A minibinder against a Brevibacteriaceae phosphoesterase

A phenylalanine, set between an alanine and a proline in a loop, marks the binding site on this phosphoesterase from Brevibacteriaceae. A second loop nearby offers more nonpolar surface.

The target sequence is: MLPSDSSDELLSVGVTIDIPEPYGSELRGRRLQFGDARAETIPAHITIIPPCTIPAGSWPGVREHIVEVADQTSPFTIELRGTGTFRPVSPVVFVAVANGIAHCQSLSAQLRQGVLDQDLAFPYHPHVTIAQELDDERLDIAYDALADFELSFMVHGFGVYLHGPDGEWRLQDRVHFGP

The starting binder, 70 residues long, is: MSEIREIMHNLLLFYIEFGIRGIKDEDEIRTFKVKLDSGKEITVELTITELKKLLKEYYEENGYAKKPLQ

Backbone model:
Amino acid sequence: MLPSDSSDELLSVGVTIDIPEPYGSELRGRRLQFGDARAETIPAHITIIPPCTIPAGSWPGVREHIVEVADQTSPFTIELRGTGTFRPVSPVVFVAVANGIAHCQSLSAQLRQGVLDQDLAFPYHPHVTIAQELDDERLDIAYDALADFELSFMVHGFGVYLHGPDGEWRLQDRVHFGP
Amino acid sequence: MSEIREIMHNLLLFYIEFGIRGIKDEDEIRTFKVKLDSGKEITVELTITELKKLLKEYYEENGYAKKPLQ
């Protein structure tokens, strides 16, 4: 079905940066331990483009745009350090991006053009979710448990995900940055 | 985006950064300067306690009832 010749059909697209192993699995495992069952199917990641619904007929042009942005992007360093929370606005605890925020913001802004330029419910702020939609006690546990977490890594690209008919997000492409 | 929504989005970003930095004096009045896309500058003076309440009320009342950020 995807991509489709019909411009009336819809696709959902997401763009993320993976957390390198073994730290991605460590964070995913901690998220499960806190009680957030989403980590059963969702690996640790930094969202660049949150789920964005577009006409299916737009996908070839959107993909070309994504590749062009990646080609113009140079590898950059992300440092993760400590925890934050979006409470009281959103019941989310996350590992904070301590370095690389501007690069993530710039990448997100460059990608969010044309049909991807959709209104966000919240301002874009890069982070690694480690607990979501749990009660405050469990969110506090997560906040404290990873307060000393640190990781520095080079980013060479990102993953593009499409929403499948079974309700699951599937990796469509891994797109590499330029030199 | 309306001016009020721009202000609230900027205030949320300031609040998130204060939380990450571990700011503990939530009852001290702080000054937040917001530069709008129009070029206007808005100054807001609030405590962190007041800011939390303002942000919660704004996002709940203005149709952001969906669940947390991904």

All structures and binding outcomes here are computed predictions, untested by experiment.

That phenylalanine is target F122, and binder Y59 and L69 rest against it. The binder's first helix lays H9, L12, L13 and I16 across target F86, V89, P123 and H125. Its second helix covers target P88 and V89, and its tail reaches target P51. Each round applies mutations to the working design, the best binder so far.

Round 1 pairs I20L, in the first helix, with K33I, on a strand. I20 lies against target F94 and A96, while K33 has no lasting contact. The variant is expected to be a stronger binder and becomes the working design. L20 keeps both partners, I33 stays off the target, and binder H9 gains target F122. Leucine may fit this nonpolar patch better, though neither mutation is tested alone.

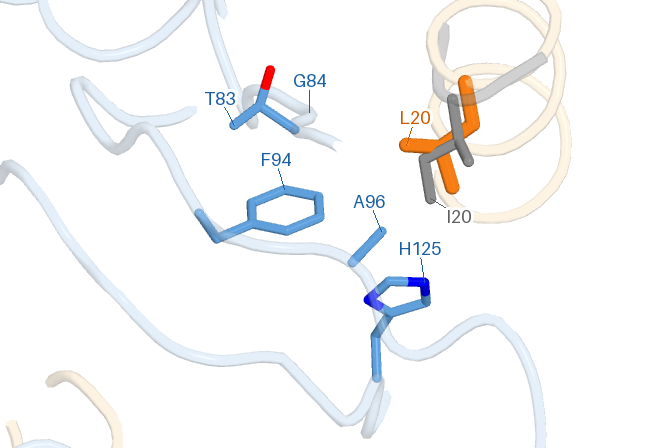
I20L beside target F94 and A96, with the old side chain gray, the new one orange and target residues blue. In every panel, a dashed line is a polar contact in that particular model; the description keeps to bonds found in a majority of the models.

Round 2 combines L20K with Y64L and Q70Y in the tail. L20 meets target F94 and A96, Y64 meets A121, and Q70 grazes H45, H127 and T129. A weaker binder is expected, so the mutations are dropped. L64 adds target F122, while Y70 lies against target T47, P50 and L120 and hydrogen-bonds to T47 and A121. K20 loses F94, and a charge on that nonpolar patch plausibly outweighs the tail's new contacts.

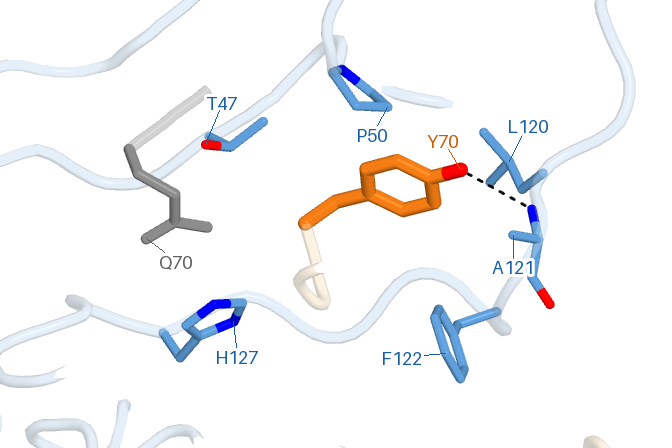
Q70Y near target T47, P50, L120 and A121, with the old binder laid onto the new pose.

Round 3 makes R5G and L55I, one in each helix. R5 forms a salt bridge with target D119 and a hydrogen bond to the L120 backbone, while L55 brushes V89. This design is expected to be a much weaker binder and is discarded. It cannot be placed reliably on the target. Glycine removes the arginine's bonding groups and may loosen the helix, but I55 could also contribute.

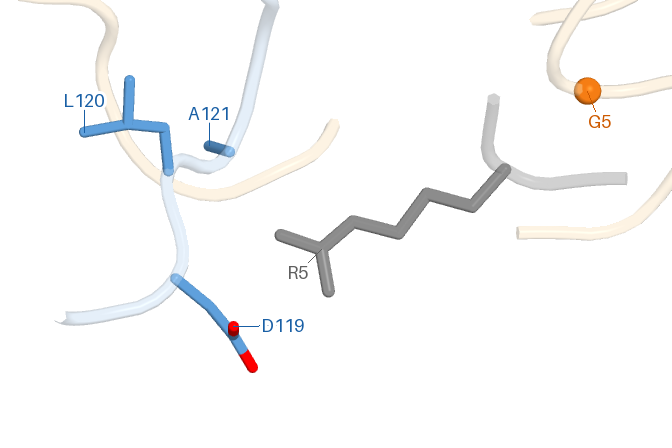
R5G beside target D119, L120 and A121.

Round 4 introduces K52W in the second helix and Y64H and P68Q in the tail. K52 touches target P88, Y64 touches A121, and P68 has no regular partner. The result, expected to be a weaker binder, is set aside. W52 keeps P88, and Q68 meets target P50, L120 and F122, with hydrogen bonds to the A121 and F122 backbone. However, H64 disengages, and binder Y15, I16 and L20 lose target R87, H125 and F94 respectively. The tail's gains seem to come at the first helix's expense.

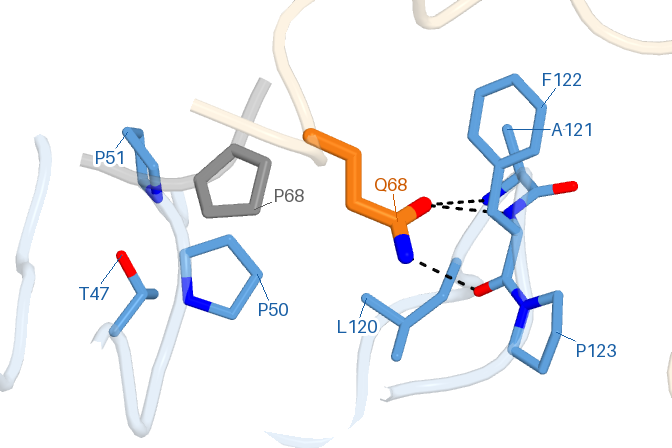
P68Q among target P50, L120, A121 and F122.

Round 5 tests L69I alone. In the working design's model, this tail leucine no longer holds a steady contact. The isoleucine version is expected to be a stronger binder and is carried forward. I69 settles against target F86, S90 and F122, and its backbone hydrogen-bonds to S90. Branching closer to the main chain probably steadies the tail between the two target loops.

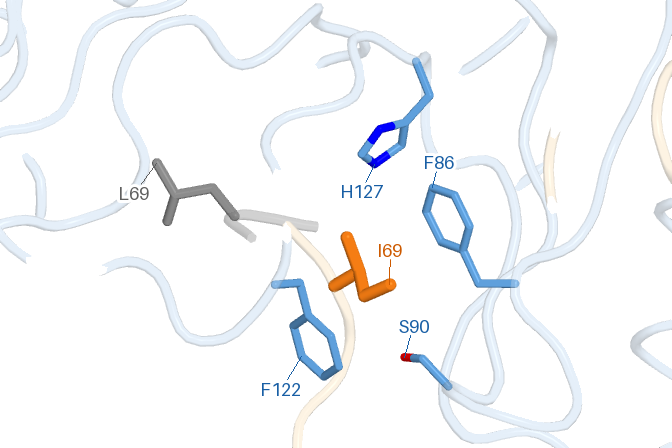
L69I with target F86, S90 and F122, the old binder superposed on the new pose.

Round 6 makes P68R, replacing a proline that now rests on target Q132 and E133. The prediction is a much weaker binder, and proline stays. No dependable binding arrangement emerges. Although E133 offers an opposite charge, arginine may be too long and flexible for this spot.

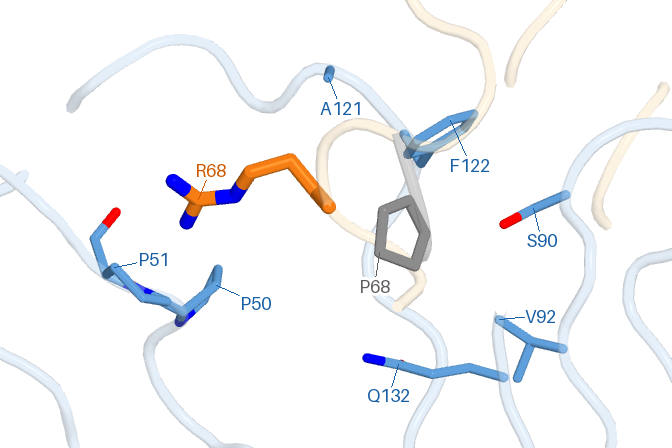
P68R near target S90, V92 and Q132, with the variant laid onto the earlier design's pose.

Round 7 brings together L12I, A65V and K66Q. L12 sits on target V89 and P123; in the tail, A65 has no stable contact and K66 skims target E133. The combination is expected to be a much weaker binder and is not kept. Its position on the target is uncertain. Isoleucine suits helices less well than leucine, but its effect cannot be separated from the tail mutations.

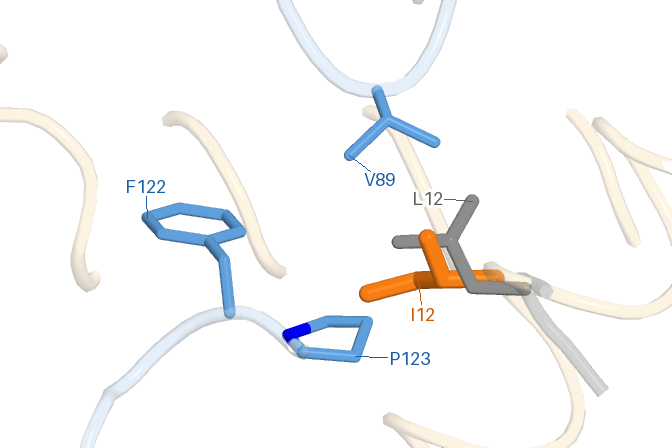
L12I beside target V89, F122 and P123.

Round 8 changes the same leucine, on target V89 and P123, through L12Y alone. Tyrosine is expected to give a weaker binder, so L12 remains. Y12 keeps both partners and adds F122, yet binder P68 loses target Q132, and binder I69 loses F86 and its hydrogen bond to S90. The larger ring appears to crowd the tail.

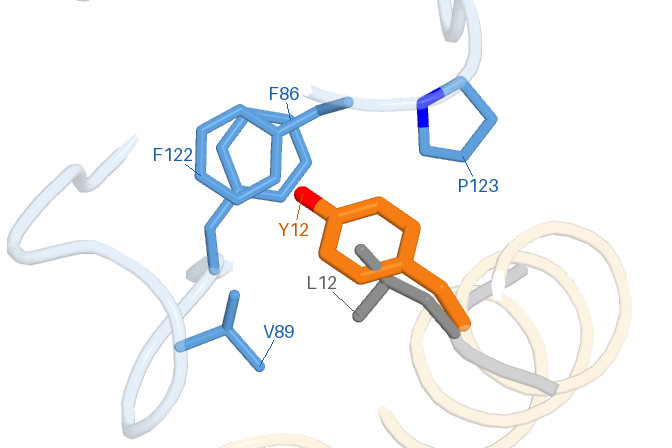
L12Y among target F86, V89, F122 and P123.

Round 9 joins L12Y to K56R and A65V. L12 contacts target V89 and P123, K56 in the second helix contacts P88, and A65 lacks a steady partner. A much weaker binder is expected, and the working design stands. Y12 again adds target F122, R56 keeps P88, V65 reaches V89 and F122, and binder E17 hydrogen-bonds to target H125. Meanwhile binder I69 loses S90 entirely and P68 loses Q132, suggesting that extra contacts do not compensate for an unseated tail.

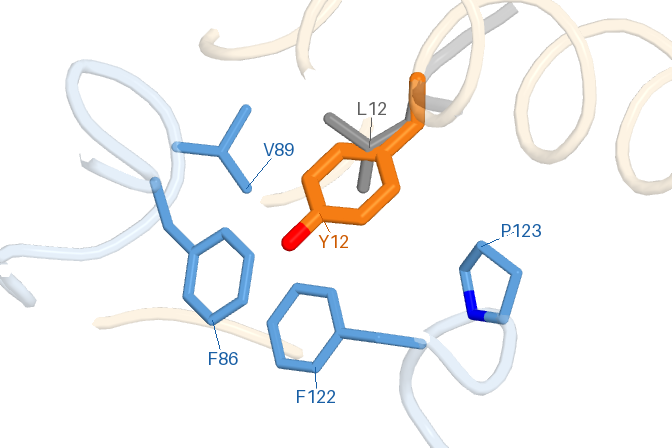
L12Y in this combination, with target F86, V89, F122 and P123.

Round 10 places R5W, L13M and L20M along the first helix. R5 hydrogen-bonds to the backbone of target L120, L13 covers P123 and H125, and L20 touches F94. The variant is expected to be a much weaker binder and is dropped. With no trustworthy model of the complex, the cause could be the bulky tryptophan, the flexible methionines or both.

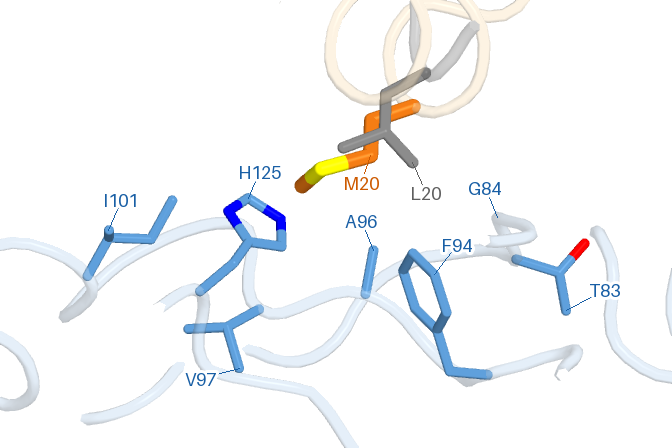
L20M near target F94, A96 and H125.

Round 11 tries H9W, where the first-helix histidine lies against target F122 and P123. This mutation is expected to make a much weaker binder, and histidine is retained. The binder finds no convincing placement, perhaps because the double ring needs more room than the target loop allows.

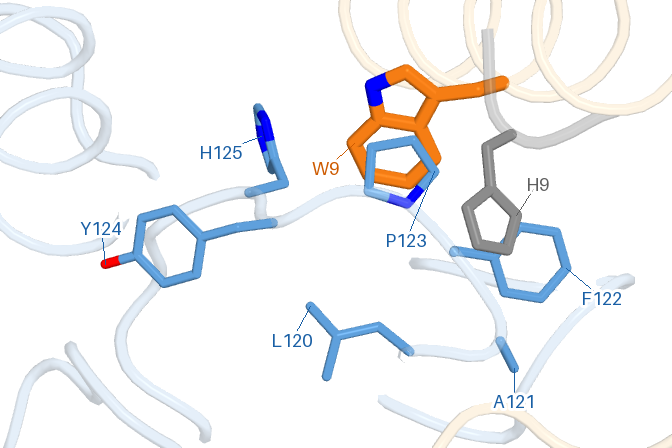
H9W beside target A121, F122 and P123.

Round 12 applies P68V to the tail proline on target Q132 and E133. The expected result is a stronger binder, which becomes the working design. V68 touches the same residues, so the contacts do not explain the gain. Valine may relieve proline's backbone constraint while remaining more compact than arginine or glutamine.

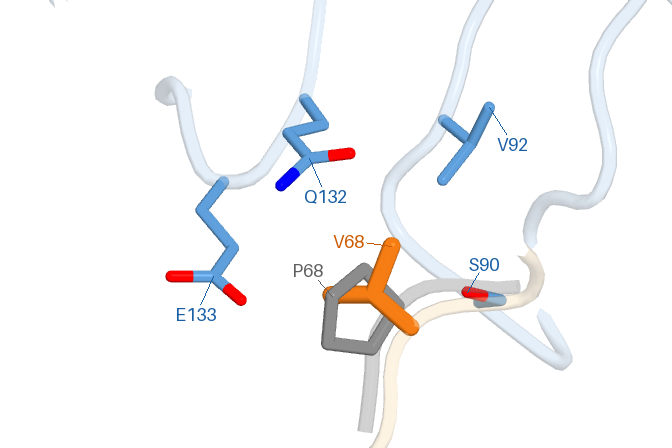
P68V with target S90, V92, Q132 and E133.

Round 13 combines K52L, A65S and K67I. K52 leans on target P88, A65 just reaches V89, and K67 lies on F122 while its backbone hydrogen-bonds to S90. Together they are expected to yield a much weaker binder, and none is kept. L52 retains P88, S65 has no lasting contact, and I67 meets A121 and F122 but lacks the S90 bond. Binder Y15 also leaves target P88, and either loss could matter.

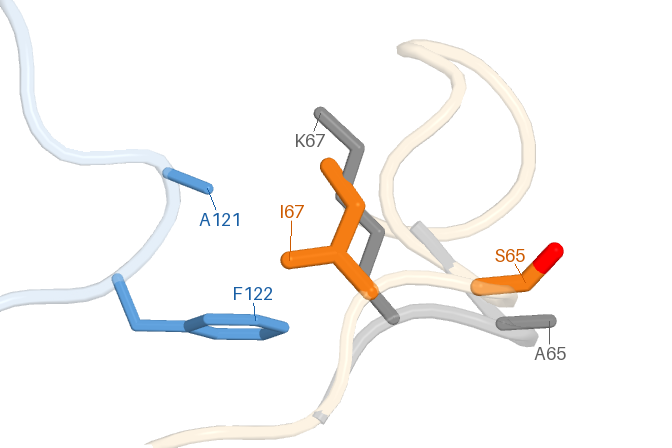
K67I and A65S near target A121 and F122.

Round 14 alters the tail with Y64L, K66G and Q70Y. Y64 covers target A121 and F122, K66 has no consistent partner, and Q70 touches target P51 and hydrogen-bonds through its backbone to target T47. This design is expected to be a stronger binder, and all three mutations go forward. L64 and Y70 preserve those contacts, Y70 adds target P50, and G66 brushes V89, P91 and E133, although binder R5 loses its salt bridge to D119. An aromatic ring against two prolines may help, as may glycine's flexibility. The result also points toward L20K as the liability in round 2.

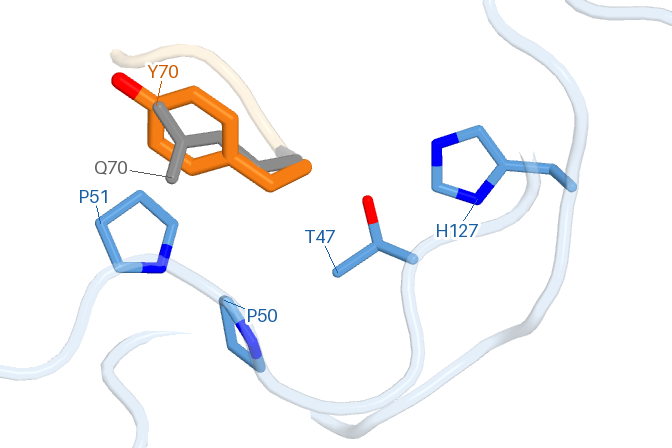
Q70Y beside target T47, P50 and P51.

Round 15 makes L13M, I16R and I69V. L13 contacts target P123 and H125, I16 contacts F86 and H125, and I69 holds F86, S90 and F122. The outcome is expected to be a much weaker binder, leaving the working design unchanged. No reliable complex is predicted. A charge beside F86 is a plausible cause, though valine also trims the tail's packing and L13M appeared in round 10 too.

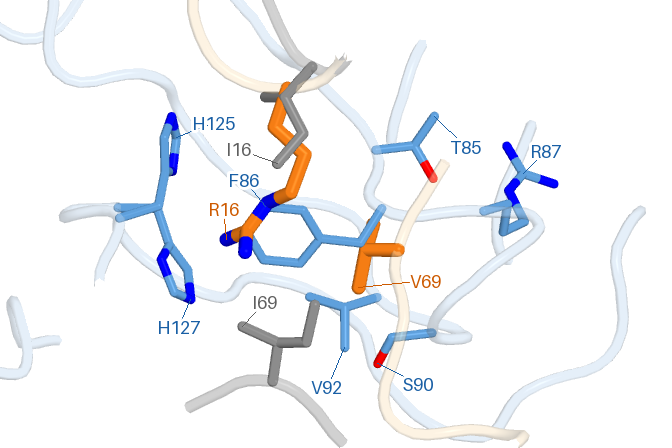
I69V and I16R near target F86, S90 and H125, with the variant superposed on the earlier design's pose.

Round 16 tests K52R, at the second-helix lysine lying on target P88. Although the charge is conserved, a much weaker binder is expected, and lysine stays. The variant has no well-defined placement, so contacts offer no explanation. Arginine's broad end group may fit poorly here.

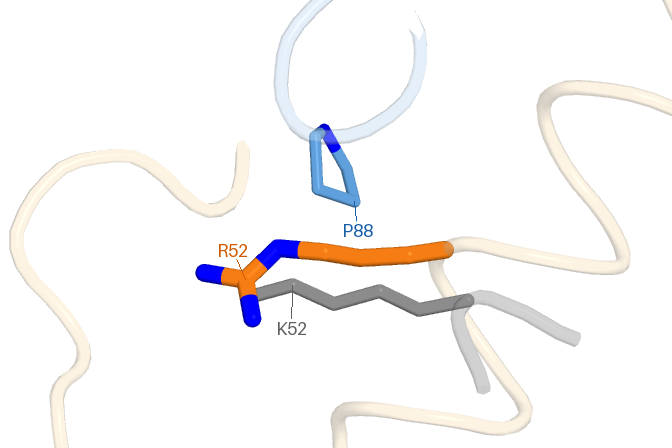
K52R beside target P88.

Round 17 introduces I4L in the first helix, K40R on a strand and A65L in the tail. None of the old residues touches the target consistently. The variant is expected to be a stronger binder and is adopted. L4 and R40 remain off the interface, while L65 meets target V89 and binder G66 forms a main-chain hydrogen bond with the V89 backbone. Binder V68 loses a contact with target V92. A65L is the likeliest contributor, though it is not isolated.

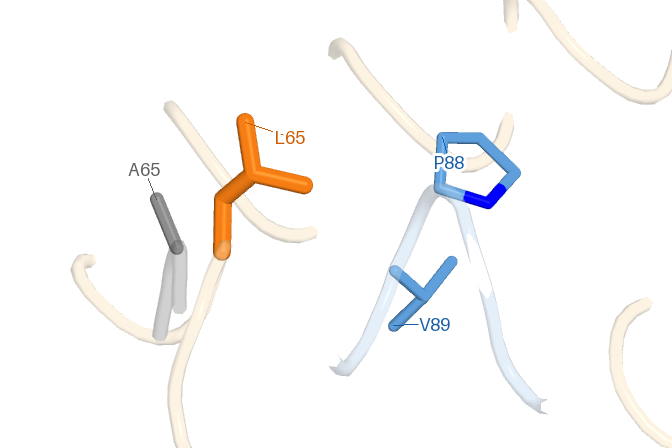
A65L beside target P88 and V89.

This design is the best overall and is expected to be a much stronger binder than the start. It carries I4L, I20L, K33I, K40R, Y64L, A65L, K66G, P68V, L69I and Q70Y.

Its sequence is: MSELREIMHNLLLFYIEFGLRGIKDEDEIRTFIVKLDSGREITVELTITELKKLLKEYYEENGLLGKVIY

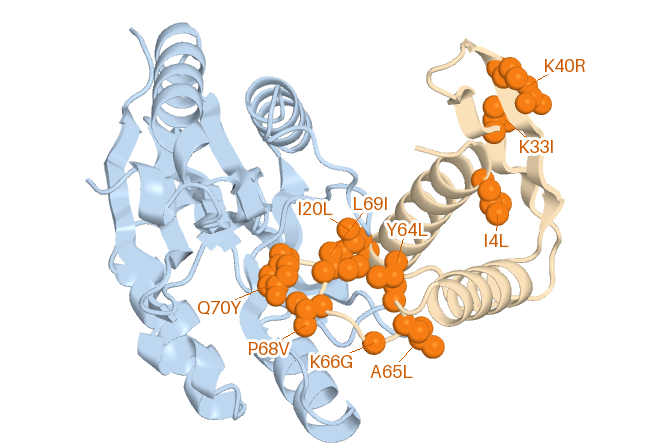
The final complex, with the target pale blue, the binder pale orange and side chains that differ from the start as orange spheres.

The predictions favor a binder that covers the target loops around F86 and F122 with closely fitted, mostly nonpolar side chains. On the first helix, that means H9 against target F122 and P123, with medium-sized aliphatic residues at 12, 13, 16 and 20 spanning V89, P123, H125, F86 and F94. Binder Y15, K52 and K56 surround target P88, and binder Y59 bridges V89 and F122.

In the tail, they favor leucines at 64 and 65, glycine at 66, valine at 68, isoleucine at 69 and tyrosine at 70, with single-mutation support only for 68 and 69. The tail's backbone hydrogen-bonds to target V89, S90 and T47. The predictions argue against larger rings at binder positions 9 and 12, arginine at 52 or 68, and changes that break the bonds to S90. On the less certain evidence of combined mutations, they also discourage positive charge at 16 or 20 and glycine or tryptophan at 5.